# Mutating a minibinder against a bacterial glutaredoxin family protein

The target is a bacterial glutaredoxin family protein: MANFTRVEGKDKGRIELYAISTCVWCKKARNLLDERGVEYFYIYVDLLESEENSKIKEDIKKWNPLCSFPTLIFDGERCVVGFDEGKILKELG

The starting binder is: NIVREIFEYIKENYPEQAAEFERRASDFDDNDPDALIKEFLERLLEQGQEDLAVRFVRDARELLRGRRIQIEFKSEKGGYGVLLFN

Co-folded model of the target and the binder:
């Protein structure tokens, strides 16, 4: 059971961001989404308790076997690994 | 010496890629595994060895259990990211 935080914005589909609270690239990903004013959901995996941390990492590995951060999931269908501004912007349309 | 443990692991499990890094063993700080892990991971990804990269990261996590390390890396196919070891 994940504790995602919702950020209000324009509906551009379901955007989920898996992040680490101390990761500059995760902050850059959030800044990009915030600047575009889109709705998204994020979670800081490093702030979760051990059981939840382990469960969420298994979910991430289904999309990104390296389990690196950030990992962004669009519409439960497409994954962007890492902070890649061009790829993220393409998903936002 | 965690850097030597990682070198020995690399030599045993990635013999084709190990020769370059073995010659460079003195370039890596004995107390800082970050550089070795980053460079070897990026090398595997650069070579298109994604399955090997996933295996290496999994095994490095076991070698680094109990250490809280955040390692930045760049992937040709992805953007900038971090690996968290703990």
């Amino acid at each position: 059971m994940a504790n995602f935080t919702r950020v209000e914005g324009k509906d551009k589909g379901r955007i989920e961001l898996y992040a680490i609270s101390t990761c500059v690239w995760c902050k850059k990903a959030r800044n990009l989404l915030d600047e575009r004013g889109v709705e998204y959901f994020y979670i800081y995996v490093d702030l979760l308790e051990s059981e939840e941390n382990s469960k969420i990492k298994e979910d991430i590995k289904k999309w990104n076997p390296l389990c690196s951060f950030p990992t962004l999931i669009f519409d439960g269908e497409r994954c962007v690994v890492g902070f890649d501004e061009g790829k993220i912007l393409k998903e936002l349309g | 010496n965690i850097v030597r443990e990682i070198f020995e692991y690399i030599k045993e499990n990635y013999p084709e890629q190990a020769a370059e890094f073995e010659r460079r063993a003195s370039d890596f700080d004995d107390n800082d595994p970050d550089a070795l892990i980053k460079e070897f991971l990026e090398r595997l990804l650069e070579q298109g060895q994604e399955d090997l990269a996933v295996r290496f990261v999994r095994d490095a996590r076991e070698l680094l259990r109990g250490r809280r390390i955040q390692i930045e890396f760049k992937s040709e196919k992805g953007g900038y990211g971090v690996l968290l070891f703990n």

All structures here are models, so every effect on binding is a prediction rather than a measurement.

## Round 1: F73G/K77V/G79Y

Problem: What happens when the binder's two strands and their connecting loop change together?

Solution: The variant ranks far worse and has no reliable pose. Binder F73 lies against target L66 and S68, while K77 and G79 only graze the target. Losing the ring or crowding position 79 could be responsible.

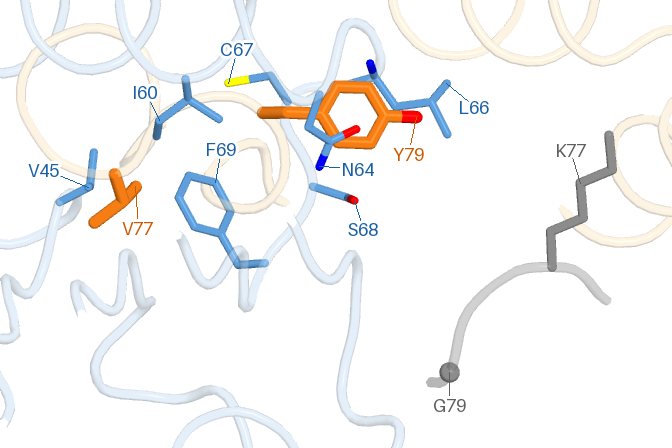
G79Y and K77V overlaid on the parent's pose near target L66, S68 and F69, with old side chains gray, new ones orange and target residues blue. Only one of the repeated predictions is pictured each time, with dashes for its possible hydrogen bonds; some don't hold up in repeat predictions, and the text doesn't count them.

## Round 2: Q70M/K77R/Y80F

Problem: How does the same hairpin respond to Q70M/K77R/Y80F?

Solution: Computed binding holds steady, and the parent stays. Methionine gives up the hydrogen bond to target T22, and R77 remains peripheral. F80 still rests on target W25, suggesting that the tyrosine hydroxyl is dispensable.

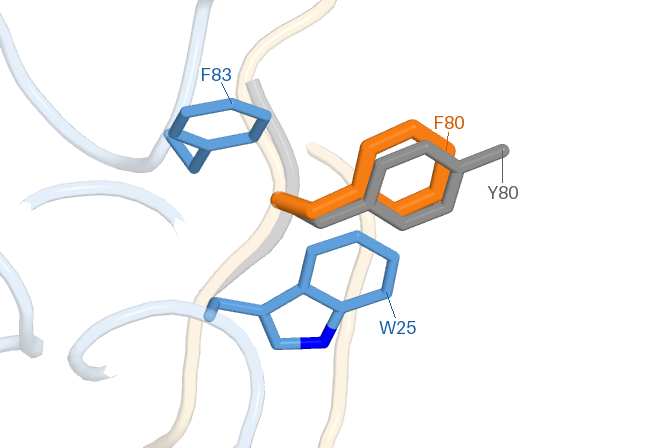
Y80F with target W25 and F83.

## Round 3: Y80H

Problem: What does a smaller, more polar ring do in strand 2?

Solution: It ranks about the same and is not kept. Like tyrosine, histidine contacts target W25 and hydrogen-bonds backbone to backbone with target F83, a pairing that needs no particular side chain.

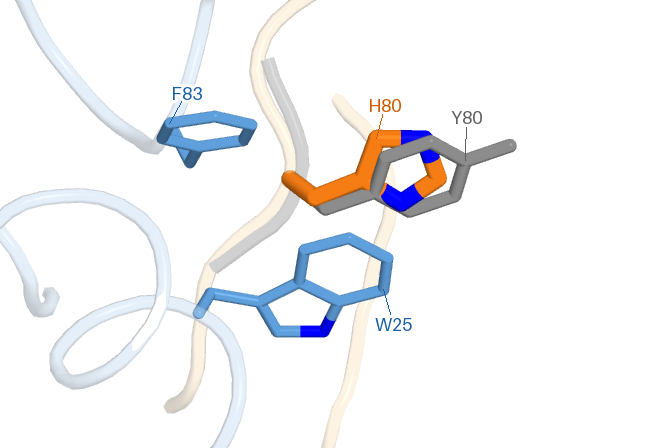
Y80H with target W25 and F83.

## Round 4: V82S

Problem: Does this strand 2 position favor valine or serine?

Solution: V82S is predicted to improve binding and becomes the parent. Serine gives up packing on target F69 but keeps its backbone bond there and its contact with target C23. Binder Q70 and L84 now pack on target T22 and I20, respectively, so the smaller residue may let the strands settle closer.

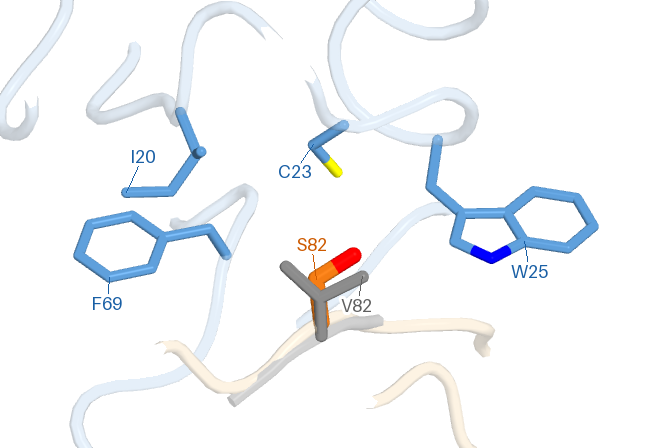
V82S with target I20, C23, W25 and F69.

## Round 5: K11R

Problem: What follows from exchanging positive residues in helix 1?

Solution: The ranking is essentially unchanged, so K11 stays. Neither side chain makes lasting contact with the target.

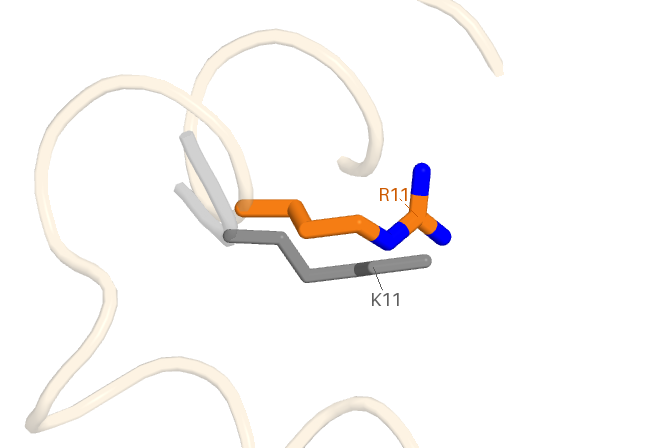
K11R, with no target residue near enough to draw.

## Round 6: Y80H/G81N

Problem: What if histidine returns with asparagine beside it?

Solution: Computed binding goes up, and both mutations are carried forward. G81 only brushes target W25 and F69, whereas N81 packs against target S68 and hydrogen-bonds to it. H80 preserves the tyrosine's contacts and was neutral alone on an earlier parent, making N81 the likelier contributor.

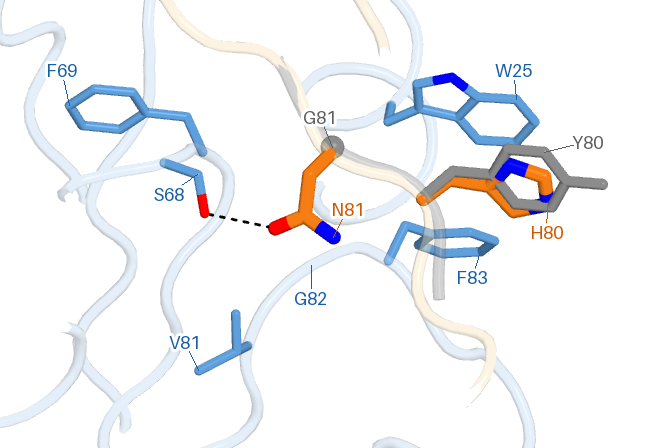
Y80H and G81N with target W25, S68, F69 and F83.

## Round 7: R68Q

Problem: What does removing a charge from a binder loop do?

Solution: The variant ranks level with the parent and is set aside. The salt bridge to target D46 disappears, while binder K77 gains a backbone hydrogen bond to target K87. Either the bridge is worth little or the new bond compensates.

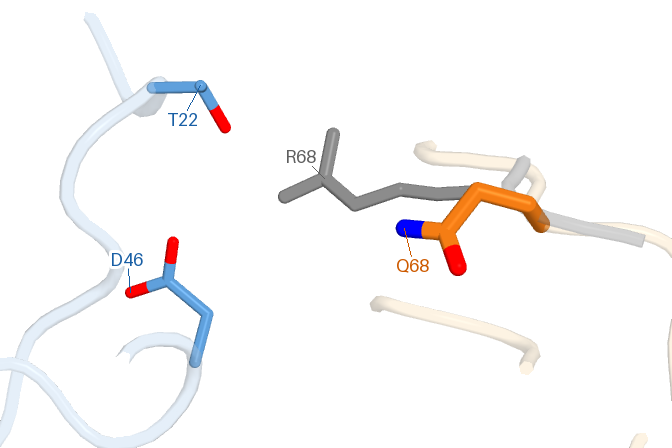
R68Q with target T22 and D46.

## Round 8: V57Y

Problem: How does a large aromatic residue fare in helix 4?

Solution: V57Y is predicted to impair binding severely. Valine nestles against target L66, but tyrosine makes no stable target contact, and binder L83 now meets L66. The ring probably cannot fit, forcing a rearrangement.

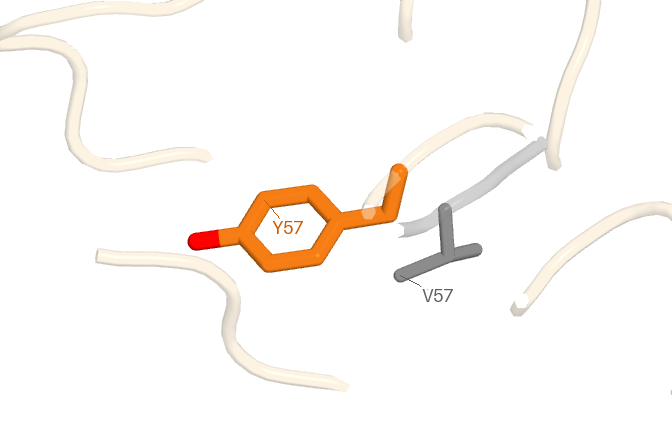
V57Y with the parent overlaid on the new pose and no target residue near enough to draw.

## Round 9: V54I/N81D/S82A

Problem: What do modest substitutions in helix 4 and strand 2 add up to?

Solution: Computed binding goes down. I54 still contacts target P65 and L66, A82 retains serine's contacts, and D81 keeps target S68 while adding a hydrogen bond to target G82's backbone. Binder R61 now approaches target K57 and K61, so repulsion may contribute, though no mutation can be singled out.

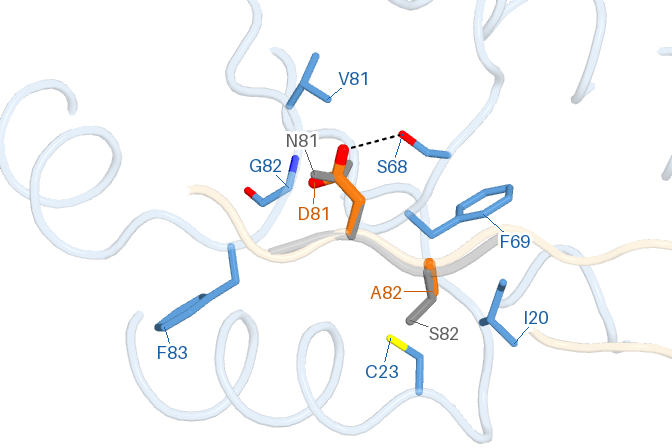
N81D and S82A with target C23, S68, F69 and G82.

## Round 10: H80S/S82N

Problem: What if one strand 2 side chain shrinks and another grows?

Solution: The pair ranks worse. Both positions keep their partners, but binder Q70 stops packing on target T22. Asparagine may undo the closer fit that S82 allowed, or S80 may cover target W25 less well than a ring.

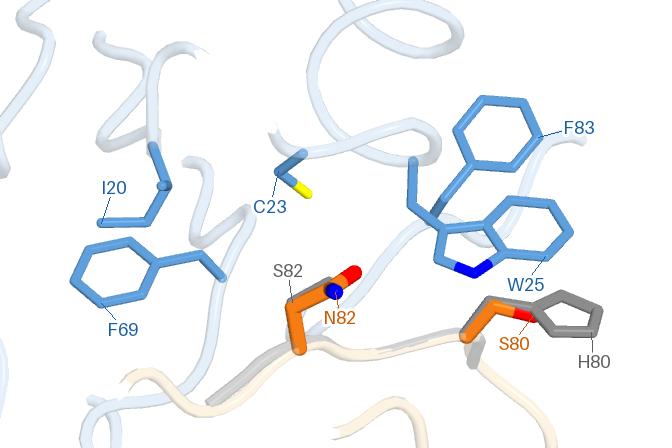
H80S and S82N with target C23, W25, F69 and F83.

## Round 11: Q70K/F73M/L84R

Problem: How do two positive charges and a methionine affect the strands?

Solution: The variant is predicted to bind far more weakly, and no dependable pose emerges. In the parent, Q70 and L84 lie against target I20, a hydrophobic neighbor likely ill suited to charges. F73's ring also disappears from target L66 and S68, so the cause is uncertain.

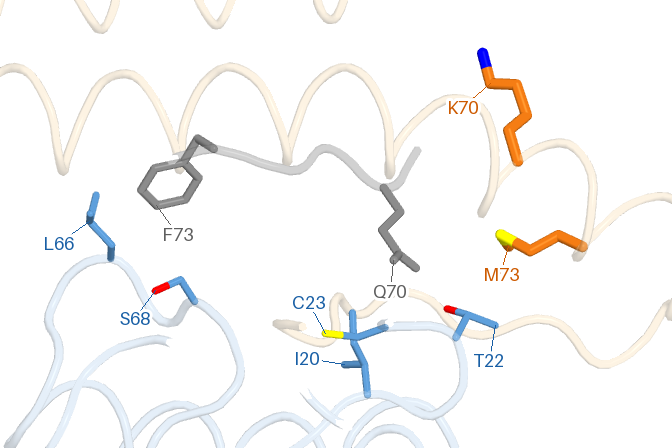
Q70K and F73M overlaid on the parent's pose near target I20, T22, L66 and S68.

## Round 12: R68Q/F73S/H80Q

Problem: What happens with neutral polar residues at these loop and strand positions?

Solution: The ranking falls sharply, and the model finds no convincing placement. Losing the salt bridge to target D46 was tolerated alone, so suspicion falls on the rings removed from target L66 and W25. Every variant lacking F73 has fared this badly, although each carries other mutations.

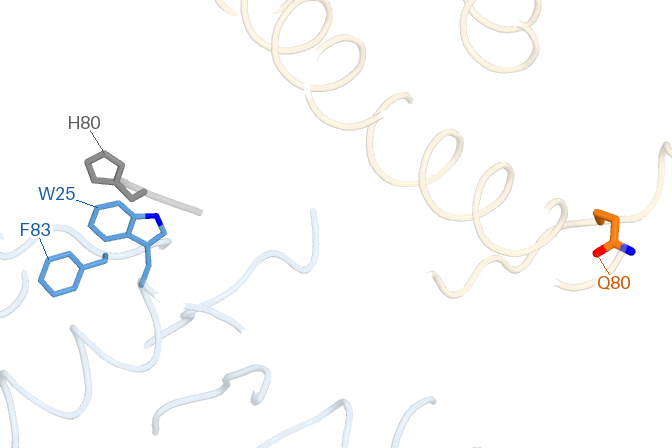
H80Q overlaid on the parent's pose near target W25 and F83.

## Round 13: R58E/S75D/L83I

Problem: What comes of adding acids to helix 4 and strand 1, with isoleucine in strand 2?

Solution: This variant is predicted to bind more tightly and becomes the parent. R58 has no steady partner, but E58 forms a salt bridge with target K61. D75 newly grazes target V81, and I83 keeps leucine's contact with target S68. The bridge plausibly helps, even with binder R61 near target K57, but it is not tested alone.

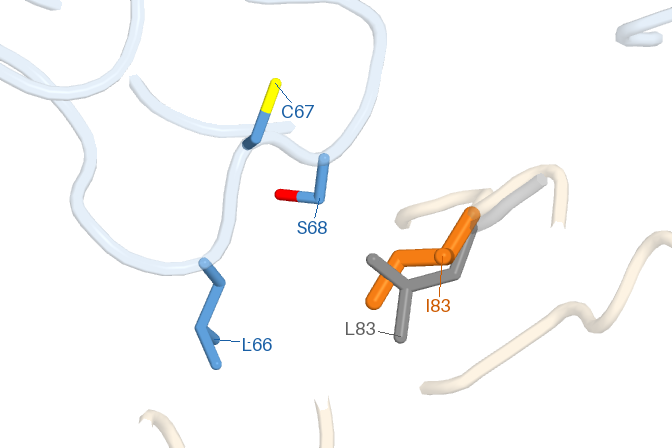
L83I with target L66, C67 and S68.

## Round 14: A35S/D51A/N86Q

Problem: What do mutations in helix 3, helix 4 and the final residue change?

Solution: Computed binding barely moves, and the parent stays. Positions 35 and 51 have no lasting target contact before or after. Q86 loses a glancing touch with target K57, and binder R61 loses its hydrogen bond to target L66's backbone, without evident cost.

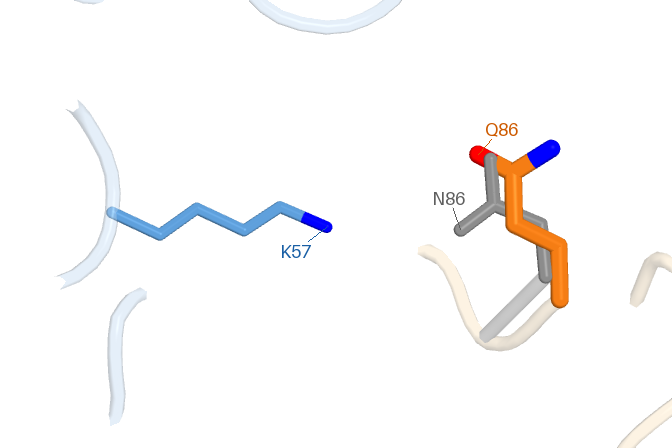
N86Q with target K57.

## Round 15: R24E/Q70L/K77D

Problem: How does the binder handle charge reversals in helix 2 and the hairpin loop, plus leucine in strand 1?

Solution: It ranks much as before, so none is kept. Position 24 remains out of contact. L70 forfeits glutamine's hydrogen bonds to target T22, while D77 gains a salt bridge with target K87. These effects may cancel, or both may be small.

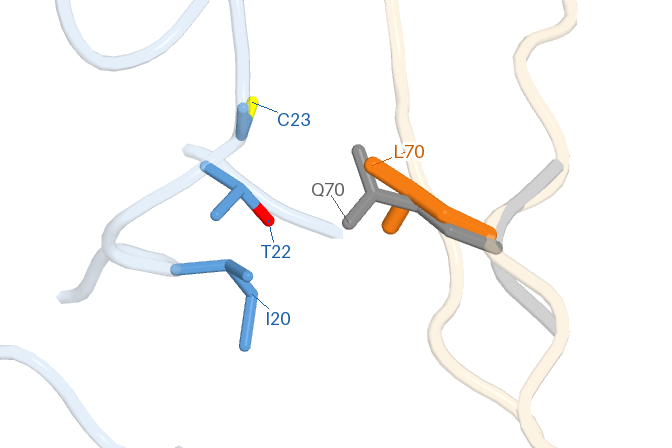
Q70L with target I20, T22 and C23.

## Round 16: G79A

Problem: What does an added methyl group do early in strand 2?

Solution: Predicted binding is about the same, and G79 stays. Glycine skims target V81 and F83, whereas alanine packs on target G82. Binder K77 also nears the like-charged target K87, perhaps offsetting any gain.

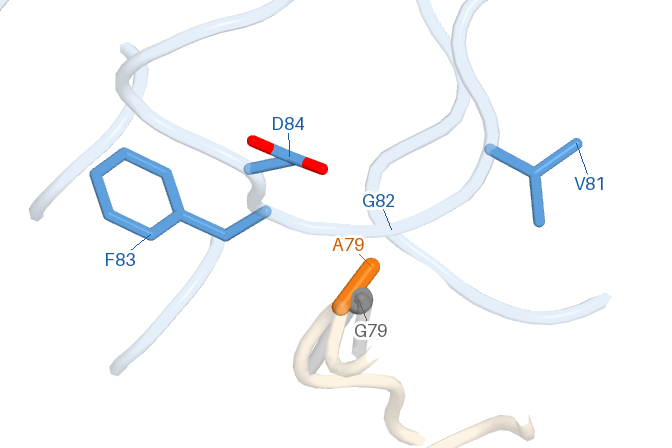
G79A with target V81, G82, F83 and D84.

## What the target wants from a binder

The best design, from round 13, carries R58E/S75D/Y80H/G81N/V82S/L83I and ranks far better than the start, with a confidently modeled interface: NIVREIFEYIKENYPEQAAEFERRASDFDDNDPDALIKEFLERLLEQGQEDLAVRFVEDARELLRGRRIQIEFKDEKGGHNSILFN

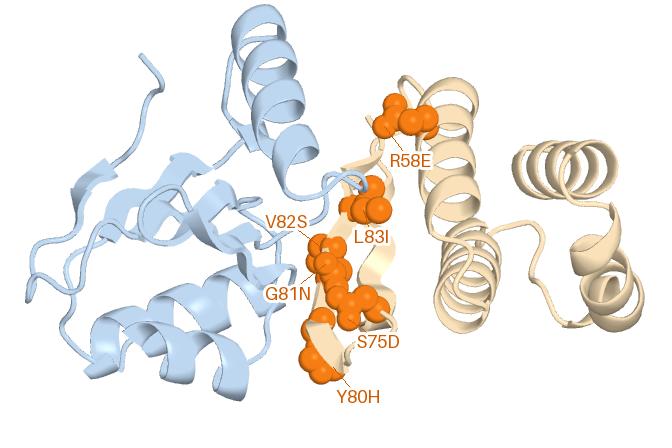
The final complex, with the target pale blue, the binder pale orange and the mutated side chains as orange spheres.

The predictions favor hydrophobic cover for target L66, supplied by binder L45, V54, V57 and F73, with compact valine at 57 and probably a ring at 73.

They also favor a strand that pairs with the backbone of target F69 and F83. Along it, the binder does best with a ring at 80 against target W25, asparagine at 81 bonding to target S68, and a small serine at 82 beside target C23. Binder I83 adds packing on target S68. At the edges, binder E58 complements target K61, and binder Q70 bonds to target T22 but appears replaceable.

The models argue against bulk at binder position 57. Less certainly, because the mutations come in groups, they disfavor losing F73, tyrosine at 79, positive charges near target I20, and replacing the ring at 80 or the serine at 82.